The surface that this nanobody covers on its target, a bacterial DUF1499 domain-containing protein, is mostly helical. One helix presents polar side chains among hydrophobic ones, and neighbouring loops and the end of a second helix complete the site. All structures and binding effects described here are computed, and none has been measured.

Target sequence: MSPVPTKLGVFFGYFKPCPDTPNCVSSQATRAGQKIDPISFAGVDRAIAYQVLSEVIAEMPRAEVLVSRIDYIHVEFRSFVFGFLDDTEFALNDTAGRIEVRSASRLGKGDGGTNRKRVEEIRTKFNAKINDLLKR

Starting nanobody: QVQLQESGGGLVQAGGSLRLSCAASGSISDDISVTWYRQAPGKQREWVATMFNNGVITYASSVEGRFTLSRDNAKNTVYLQMNSLKPEDTAVYYCNLVEEDDVYWGQGTQVTVSS

Backbone model:
């Protein structure tokens, strides 16, 4: 089992940069192959966004939450077939109304697009829950 | 500053009922969300139900129709009424409270449903 990487977290609003490998995506990356959109919660309180995100994570397979605060969540995901570990981090920016995201594999260089696909699945579920909540 | 205390867990036969309580000590704003999660041994934590700060209540499909969230208007207490319990409901149940700037967790209460 791979240990949790050192230096994960947010420092002055920034995640650890993605390494020069295709198995990392970040909303703060500048390389097109690594860039992914943040998750928007504009018009919704951060507390609601935090709660909806936490519900989505709990519905995702093979997720273990390592850190959970109102402004930062770190989730360890395990792949089904080979048990590879990915770290997905969320930074909830109340002022901007968006969740910055970074998702990266601990080992190897490629991930078959797994980190990007997982973030997009989370975005889809998050948006669906938010939209349902707002209709009520 | 805020501490959560779950209570009401125990051993019950399938088909029975339990009422869990999540009591908060300390000063709490009116603008809170309260969530129950559960975790069985060797399994991932599972979302059960949420009462959002706008009053909307949502339930996981596995418990909808059997579990009911409510809040005492005068109290810092939220209840999870669990009816028609099944062995698969066996878990430690955790209360989670979210304010604007803070998140609080309880220590959990064990629910065991025997067949």
């Amino acid at each position: 089992m791979s240990p949790v990487p050192t230096k994960l977290g947010v420092f002055f609003g920034y995640f650890k940069p993605c390494p020069d490998t295709p198995n990392c995506v970040s909303s703060q990356a500048t390389r097109a192959g690594q860039k992914i959109d943040p998750i928007s919660f504009a018009g919704v309180d951060r507390a609601i966004a935090y709660q909806v995100l936490s519900e989505v994570i709990a519905e995702m397979p093979r997720a273990e939450v390592l850190v959970s605060r109102i402004d930062y969540i770190h989730v360890e995901f395990r792949s089904f077939v080979f048990g590879f570990l990915d770290d997905t981090e969320f930074a909830l920016n109340d002022t901007a109304g968006r969740i910055e995201v970074r998702s990266a594999s601990r080992l190897g260089k490629g991930d078959g697009g797994t980190n990007r696909k997982r973030v997009e699945e989370i975005r889809t579920k998050f948006n669906a829950k938010i939209n349902d909540l707002l209709k009520r | 500053q805020v501490q959560l205390q779950e209570s009401g867990g125990g051993l019950v036969q399938a088909g029975g009922s339990l009422r869990l309580s999540c009591a908060a000590s300390g000063s709490i704003s009116d603008d809170i969300s309260v969530t129950w999660y559960r975790q069985a041994p060797g399994k991932q934590r599972e979302w059960v139900a949420t009462m959002f700060n706008n009053g909307v209540i949502t339930y996981a499909s596995s418990v909808e129709g059997r579990f009911t969230l409510s809040r005492d208007n005068a109290k810092n207490t939220v209840y999870l009424q669990m009816n028609s319990l099944k062995p698969e409901d066996t878990a430690v149940y955790y209360c989670n409270l979210v304010e604007e700037d803070d998140v609080y967790w309880g220590q959990g209460t064990q629910v065991t449903v025997s067949s």

Residues are numbered sequentially along each chain, not by an antibody scheme. Every substitution is made in the binder and compared with the parent sequence, the best design up to that point.

## Leucine at position 50

If the binder is given leucine in place of Thr50, it will likely bind the target far worse. This CDR2 threonine hydrogen-bonds to target Gln51 and Glu55 and rests against Gln51. Leucine is larger and has no hydroxyl, so it probably crowds these polar groups while leaving them without a partner. The variant has no reliable binding pose, and Thr50 stays.

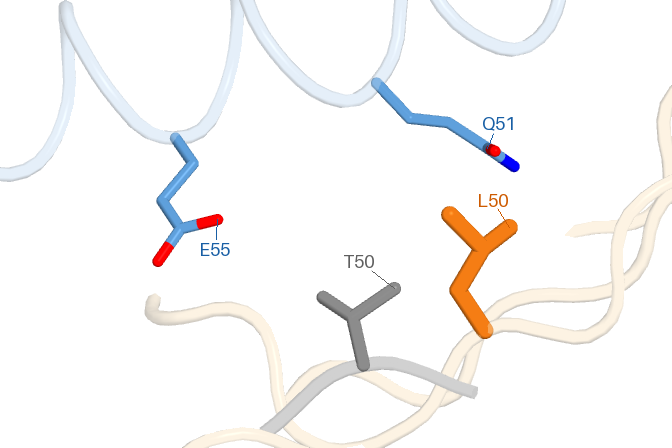
Leucine in place of Thr50 near target Gln51 and Glu55, with the old side chain gray, the new one orange and target residues blue. In every panel, a dashed line is a polar contact in that particular model; the text counts only contacts that most of the models share.

## Aspartate at position 99

Aspartate in place of Glu99 is predicted to tighten the binder's hold. The CDR3 glutamate only grazes target Ala47 and Ile70, and the shorter aspartate makes no lasting contact. Elsewhere, binder Asn53 gains a hydrogen bond to target Asp45, and binder Asp31 no longer sits near that like charge, although Thr50 loses its contacts with target Gln51. The benefit may therefore be indirect. Asp99 enters the parent sequence.

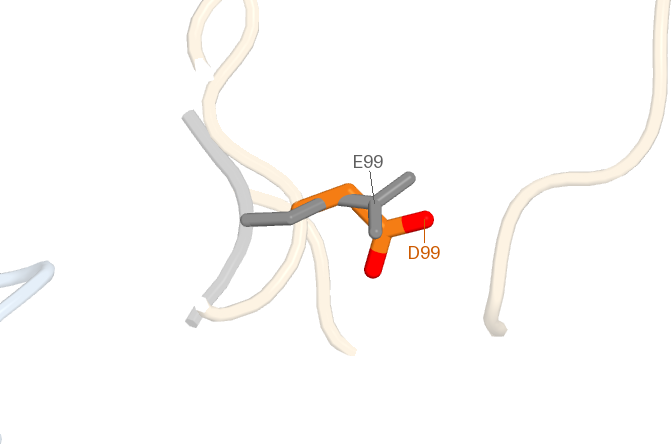
Aspartate in place of Glu99, with no target residue close enough to draw.

## Tyrosine at position 101

Tyrosine in place of Asp101 is computed to be neutral for binding. The CDR3 aspartate forms a salt bridge with target Arg46 and lies against Ile70, whereas tyrosine only brushes Ile70. Binder Thr50 meanwhile regains its contacts with target Gln51. Either this compensates or the salt bridge is worth little. Asp101 remains.

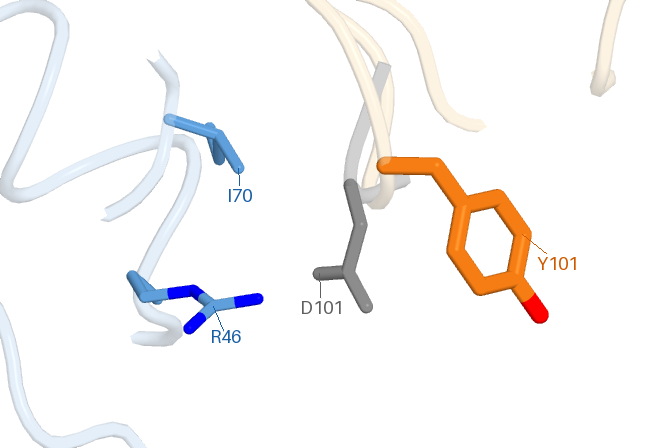
Tyrosine in place of Asp101, beside target Arg46 and Ile70.

## Asparagine at position 30

For asparagine in place of Asp30, the prediction is no appreciable effect. Neither side chain at this CDR1 position keeps contact with the target, which probably explains why removing the charge matters so little. The parent sequence is unchanged.

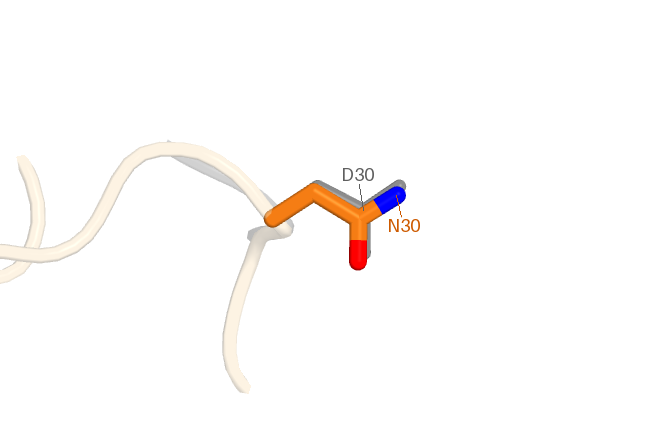
Asparagine in place of Asp30, with no target residue within drawing range.

## Tyrosine at position 35

Given tyrosine in place of Thr35, the binder will likely bind much more weakly. The small CDR1 threonine hydrogen-bonds to target Gln51. Tyrosine also has a hydroxyl, but at the far end of a ring that probably cannot fit against the helix. No convincing pose emerges, and Thr35 is kept.

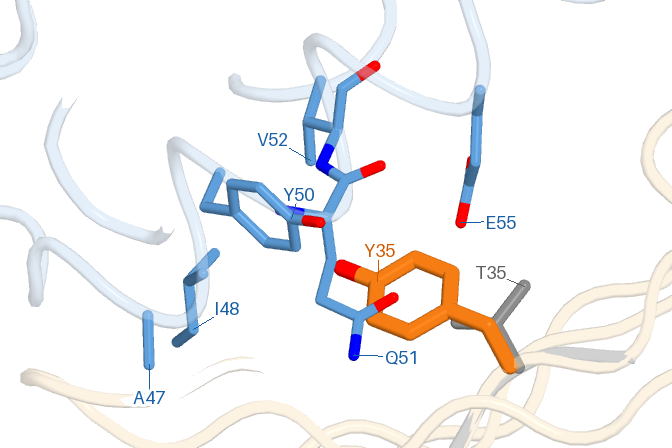
Tyrosine in place of Thr35, laid onto the parent's pose among target Ala47, Ile48, Tyr50, Gln51, Val52 and Glu55.

## Aspartate at position 98

Aspartate in place of Val98 leaves the predicted hold far looser. This CDR3 valine nestles against target Ala47, Tyr50 and Gln51. A carboxylate there would have to shed water with no positive partner among those residues, a plausible reason why the variant cannot be placed with confidence. Val98 stays.

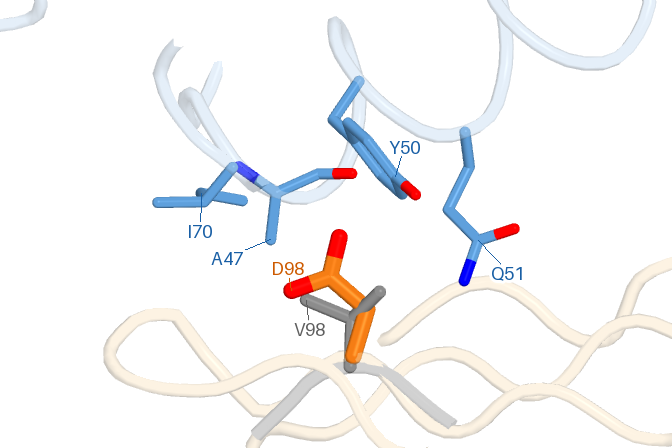
Aspartate in place of Val98, superimposed on the parent's pose near target Ala47, Tyr50, Gln51 and Ile70.

## Lysine at position 31

Lysine in place of Asp31 is a predicted gain for binding. Neither residue at this CDR1 position touches the target consistently. However, binder Ile32 now packs against target Ala47 and Ile48, and Thr50 recovers its hydrogen bond to target Gln51. In exchange, binder Tyr37, Phe52 and Asn53 lose contact with target Ala58, Ile48 and Asp45, respectively.

Position 31 lay near target Asp45 in the starting design, so reversing its charge may help the loop settle, though no salt bridge appears. Lys31 joins Asp99 in the parent sequence.

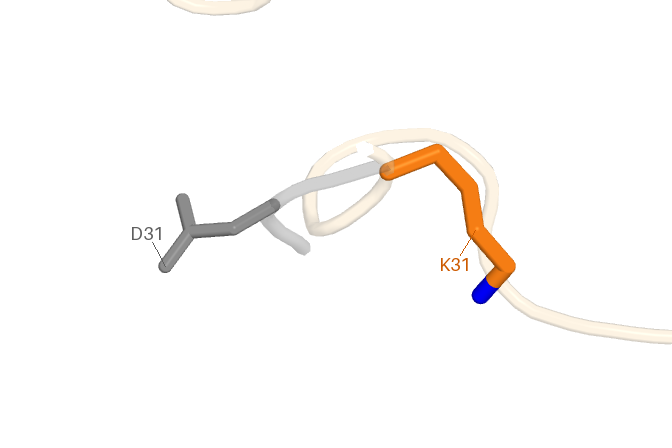
Lysine in place of Asp31, with no target residue near enough to show.

## Tyrosine at position 57

With tyrosine in place of Ile57, the model shows essentially no effect on binding. This CDR2 position hydrogen-bonds to target Arg136 through its backbone, which either residue can supply. Binder Tyr37 loses its hydrogen bond to target Gln51 at no evident cost. Ile57 is retained.

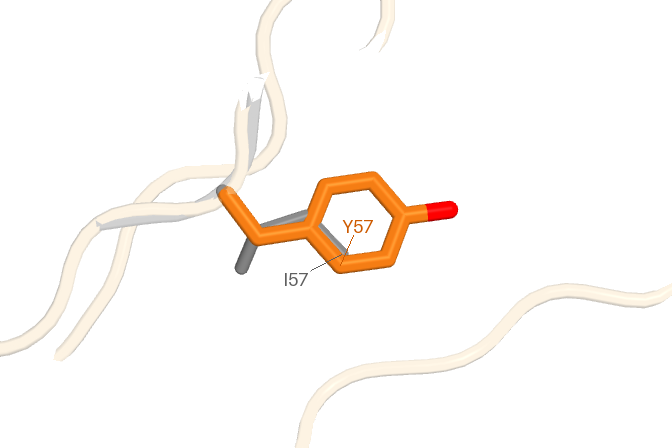
Tyrosine in place of Ile57, with no target residue close enough to draw.

## Tyrosine at position 56

If the binder carries tyrosine in place of Val56, it will likely bind no differently. The CDR2 valine lies against target Leu133 and Arg136, and the ring extends this contact to Asp132. Binder Tyr37 regains contact with target Ala58, while Trp47 loses its hydrogen bond to target Glu55. Covering more surface brings no net benefit here, so Val56 stays.

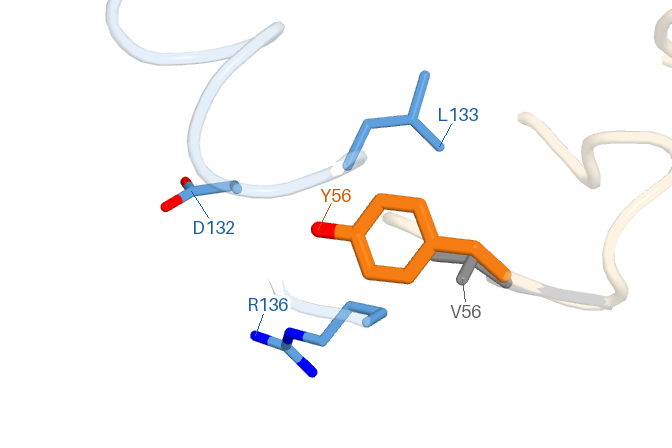
Tyrosine in place of Val56, beside target Asp132, Leu133 and Arg136.

## Glycine at position 52

Glycine in place of Phe52 greatly loosens the modelled hold. The CDR2 ring packs against target Gln51, Val52 and Leu133, spanning both helices. Glycine removes this hydrophobic bridge and probably leaves a gap, and the variant finds no dependable pose. Phe52 is kept.

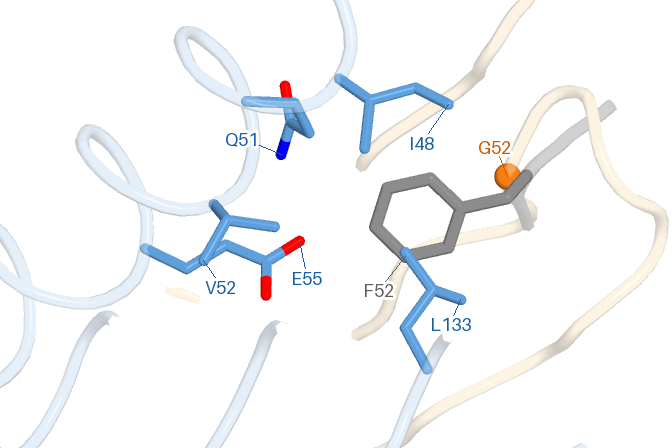
Glycine in place of Phe52, overlaid on the parent's pose with target Ile48, Gln51, Val52, Glu55 and Leu133.

## Phenylalanine at position 35

Phenylalanine in place of Thr35 is a large predicted loss. The hydrogen bond to target Gln51 disappears, and the binder adopts a different pose, with the ring against target Ser54, Glu55 and Ala58. As with tyrosine, the original arrangement seems to lack room for a ring. Thr35 remains.

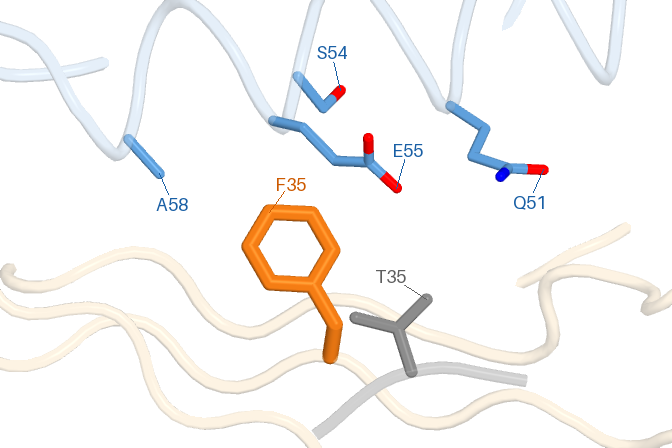
Phenylalanine in place of Thr35, with target Gln51, Ser54, Glu55 and Ala58.

## Glycine at position 101

Glycine in place of Asp101 is predicted to be unfavorable. In the current parent sequence, the aspartate only skims target Arg46 and Ile70, and glycine keeps just the light touch on Ile70. Binder Ile32 loses its packing on target Ala47 and Ile48, and Ser33 its packing on target Gln51, while binder Thr35, Phe52 and Asn53 gain contacts.

Since tyrosine is tolerated here in an earlier parent, the lost charge is an unlikely explanation. Glycine may instead make CDR3 too flexible. Asp101 stays.

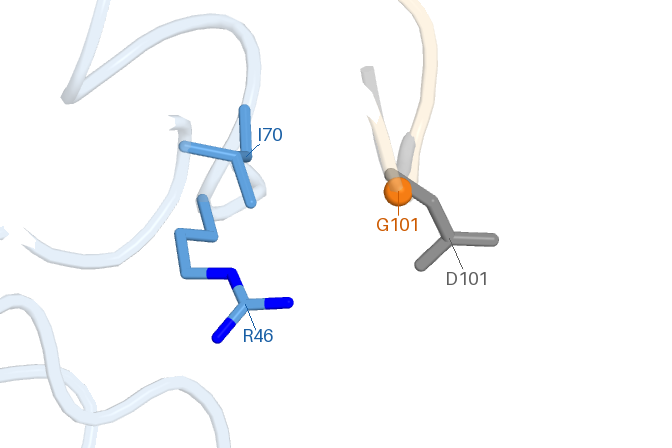
Glycine in place of Asp101, near target Arg46 and Ile70.

## Lysine at position 35

With lysine in place of Thr35, the binder will likely bind far worse. Threonine's hydrogen bond to target Gln51 gives way to a long, charged side chain, and no trustworthy pose results. Lysine shares little with the two aromatic replacements except being larger than threonine, which suggests that space is limiting. Thr35 is retained.

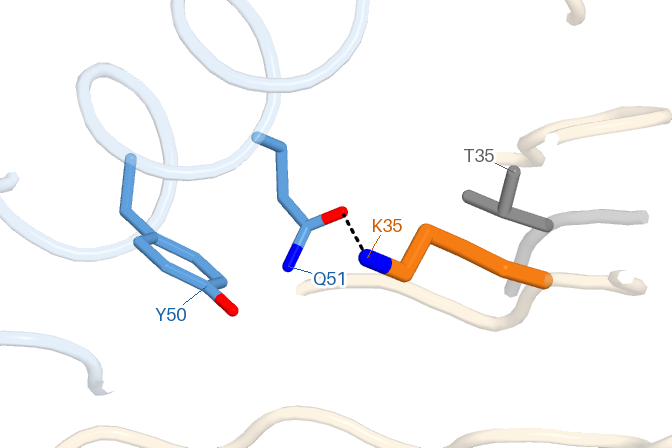
Lysine in place of Thr35, laid onto the parent's pose beside target Tyr50 and Gln51.

## Threonine at position 101

Threonine in place of Asp101 leaves the predicted hold about as it was. Like glycine, it loses the faint contact with target Arg46 and still grazes Ile70, but the rest of the interface is undisturbed. This supports the idea that the position needs a side chain more than a charge. The parent sequence keeps Asp101.

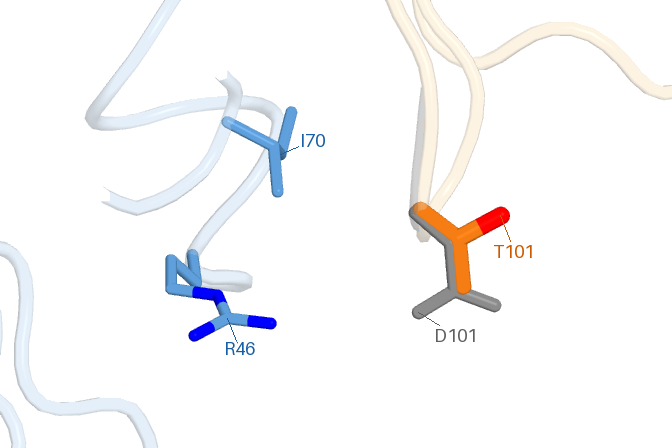
Threonine in place of Asp101, next to target Arg46 and Ile70.

## Isoleucine at position 56

Isoleucine in place of Val56 is neutral in the model. It keeps valine's contact with target Arg136 but not with Leu133, and binder Phe52 slips off target Val52. Together with the tyrosine variant, this suggests a forgiving position. Val56 remains.

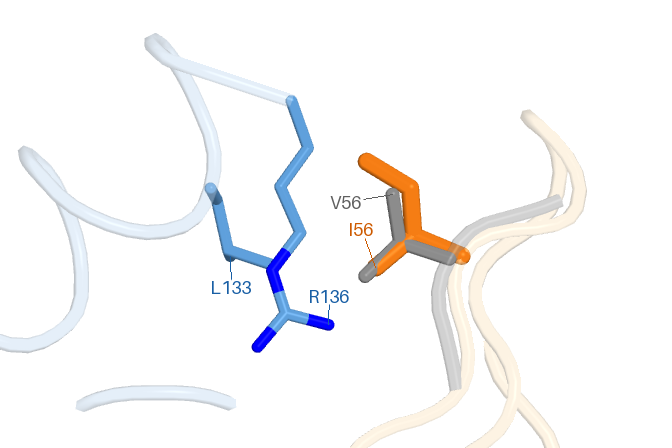
Isoleucine in place of Val56, near target Leu133 and Arg136.

## Arginine at position 53

Arginine in place of Asn53 has little computed effect. The CDR2 asparagine just reaches target Ile48, and arginine finds no steady partner. Binder Tyr37 and Trp47 lose their hydrogen bonds to target Gln51 and Glu55, and Phe52 its contact with target Val52. The contacts do not explain why these losses cost so little. Asn53 stays.

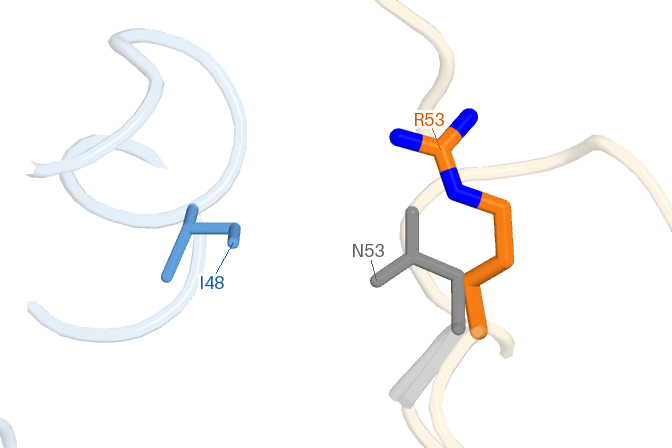
Arginine in place of Asn53, near target Ile48.

## The resulting design

The best design carries aspartate in place of Glu99 and lysine in place of Asp31. It is predicted to bind far better than the starting nanobody, with a confidently modelled interface, although neither new side chain makes steady contact with the target.

Final sequence: QVQLQESGGGLVQAGGSLRLSCAASGSISDKISVTWYRQAPGKQREWVATMFNNGVITYASSVEGRFTLSRDNAKNTVYLQMNSLKPEDTAVYYCNLVDEDDVYWGQGTQVTVSS

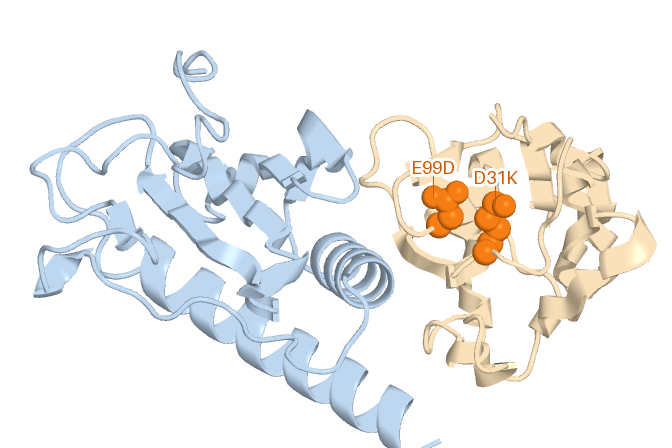
The final complex, with the target pale blue, the binder pale orange, and binder Lys31 and Asp99 as orange spheres.

## What this target wants

The predictions favor small hydrogen-bonding side chains facing target Gln51 and Glu55, supplied by binder Thr35 and Thr50 and supported by Ser33, Tyr37 and Trp47. Around this polar centre they favor hydrophobic packing: binder Phe52 against target Val52 and Leu133, Val98 and Val103 against target Tyr50, and Ile32 against target Ala47 and Ile48. Binder Gln44 also hydrogen-bonds to the backbone of target Ala58, Met60, Arg62 and Ala63, although no variant tests its importance.

At the edges, the models prefer lysine to aspartate at binder position 31 and aspartate to glutamate at 99, while 30, 53, 56 and 57 tolerate the substitutions tried. They argue against bulk at 35, leucine at 50, a negative charge at 98, and glycine at 52 or 101.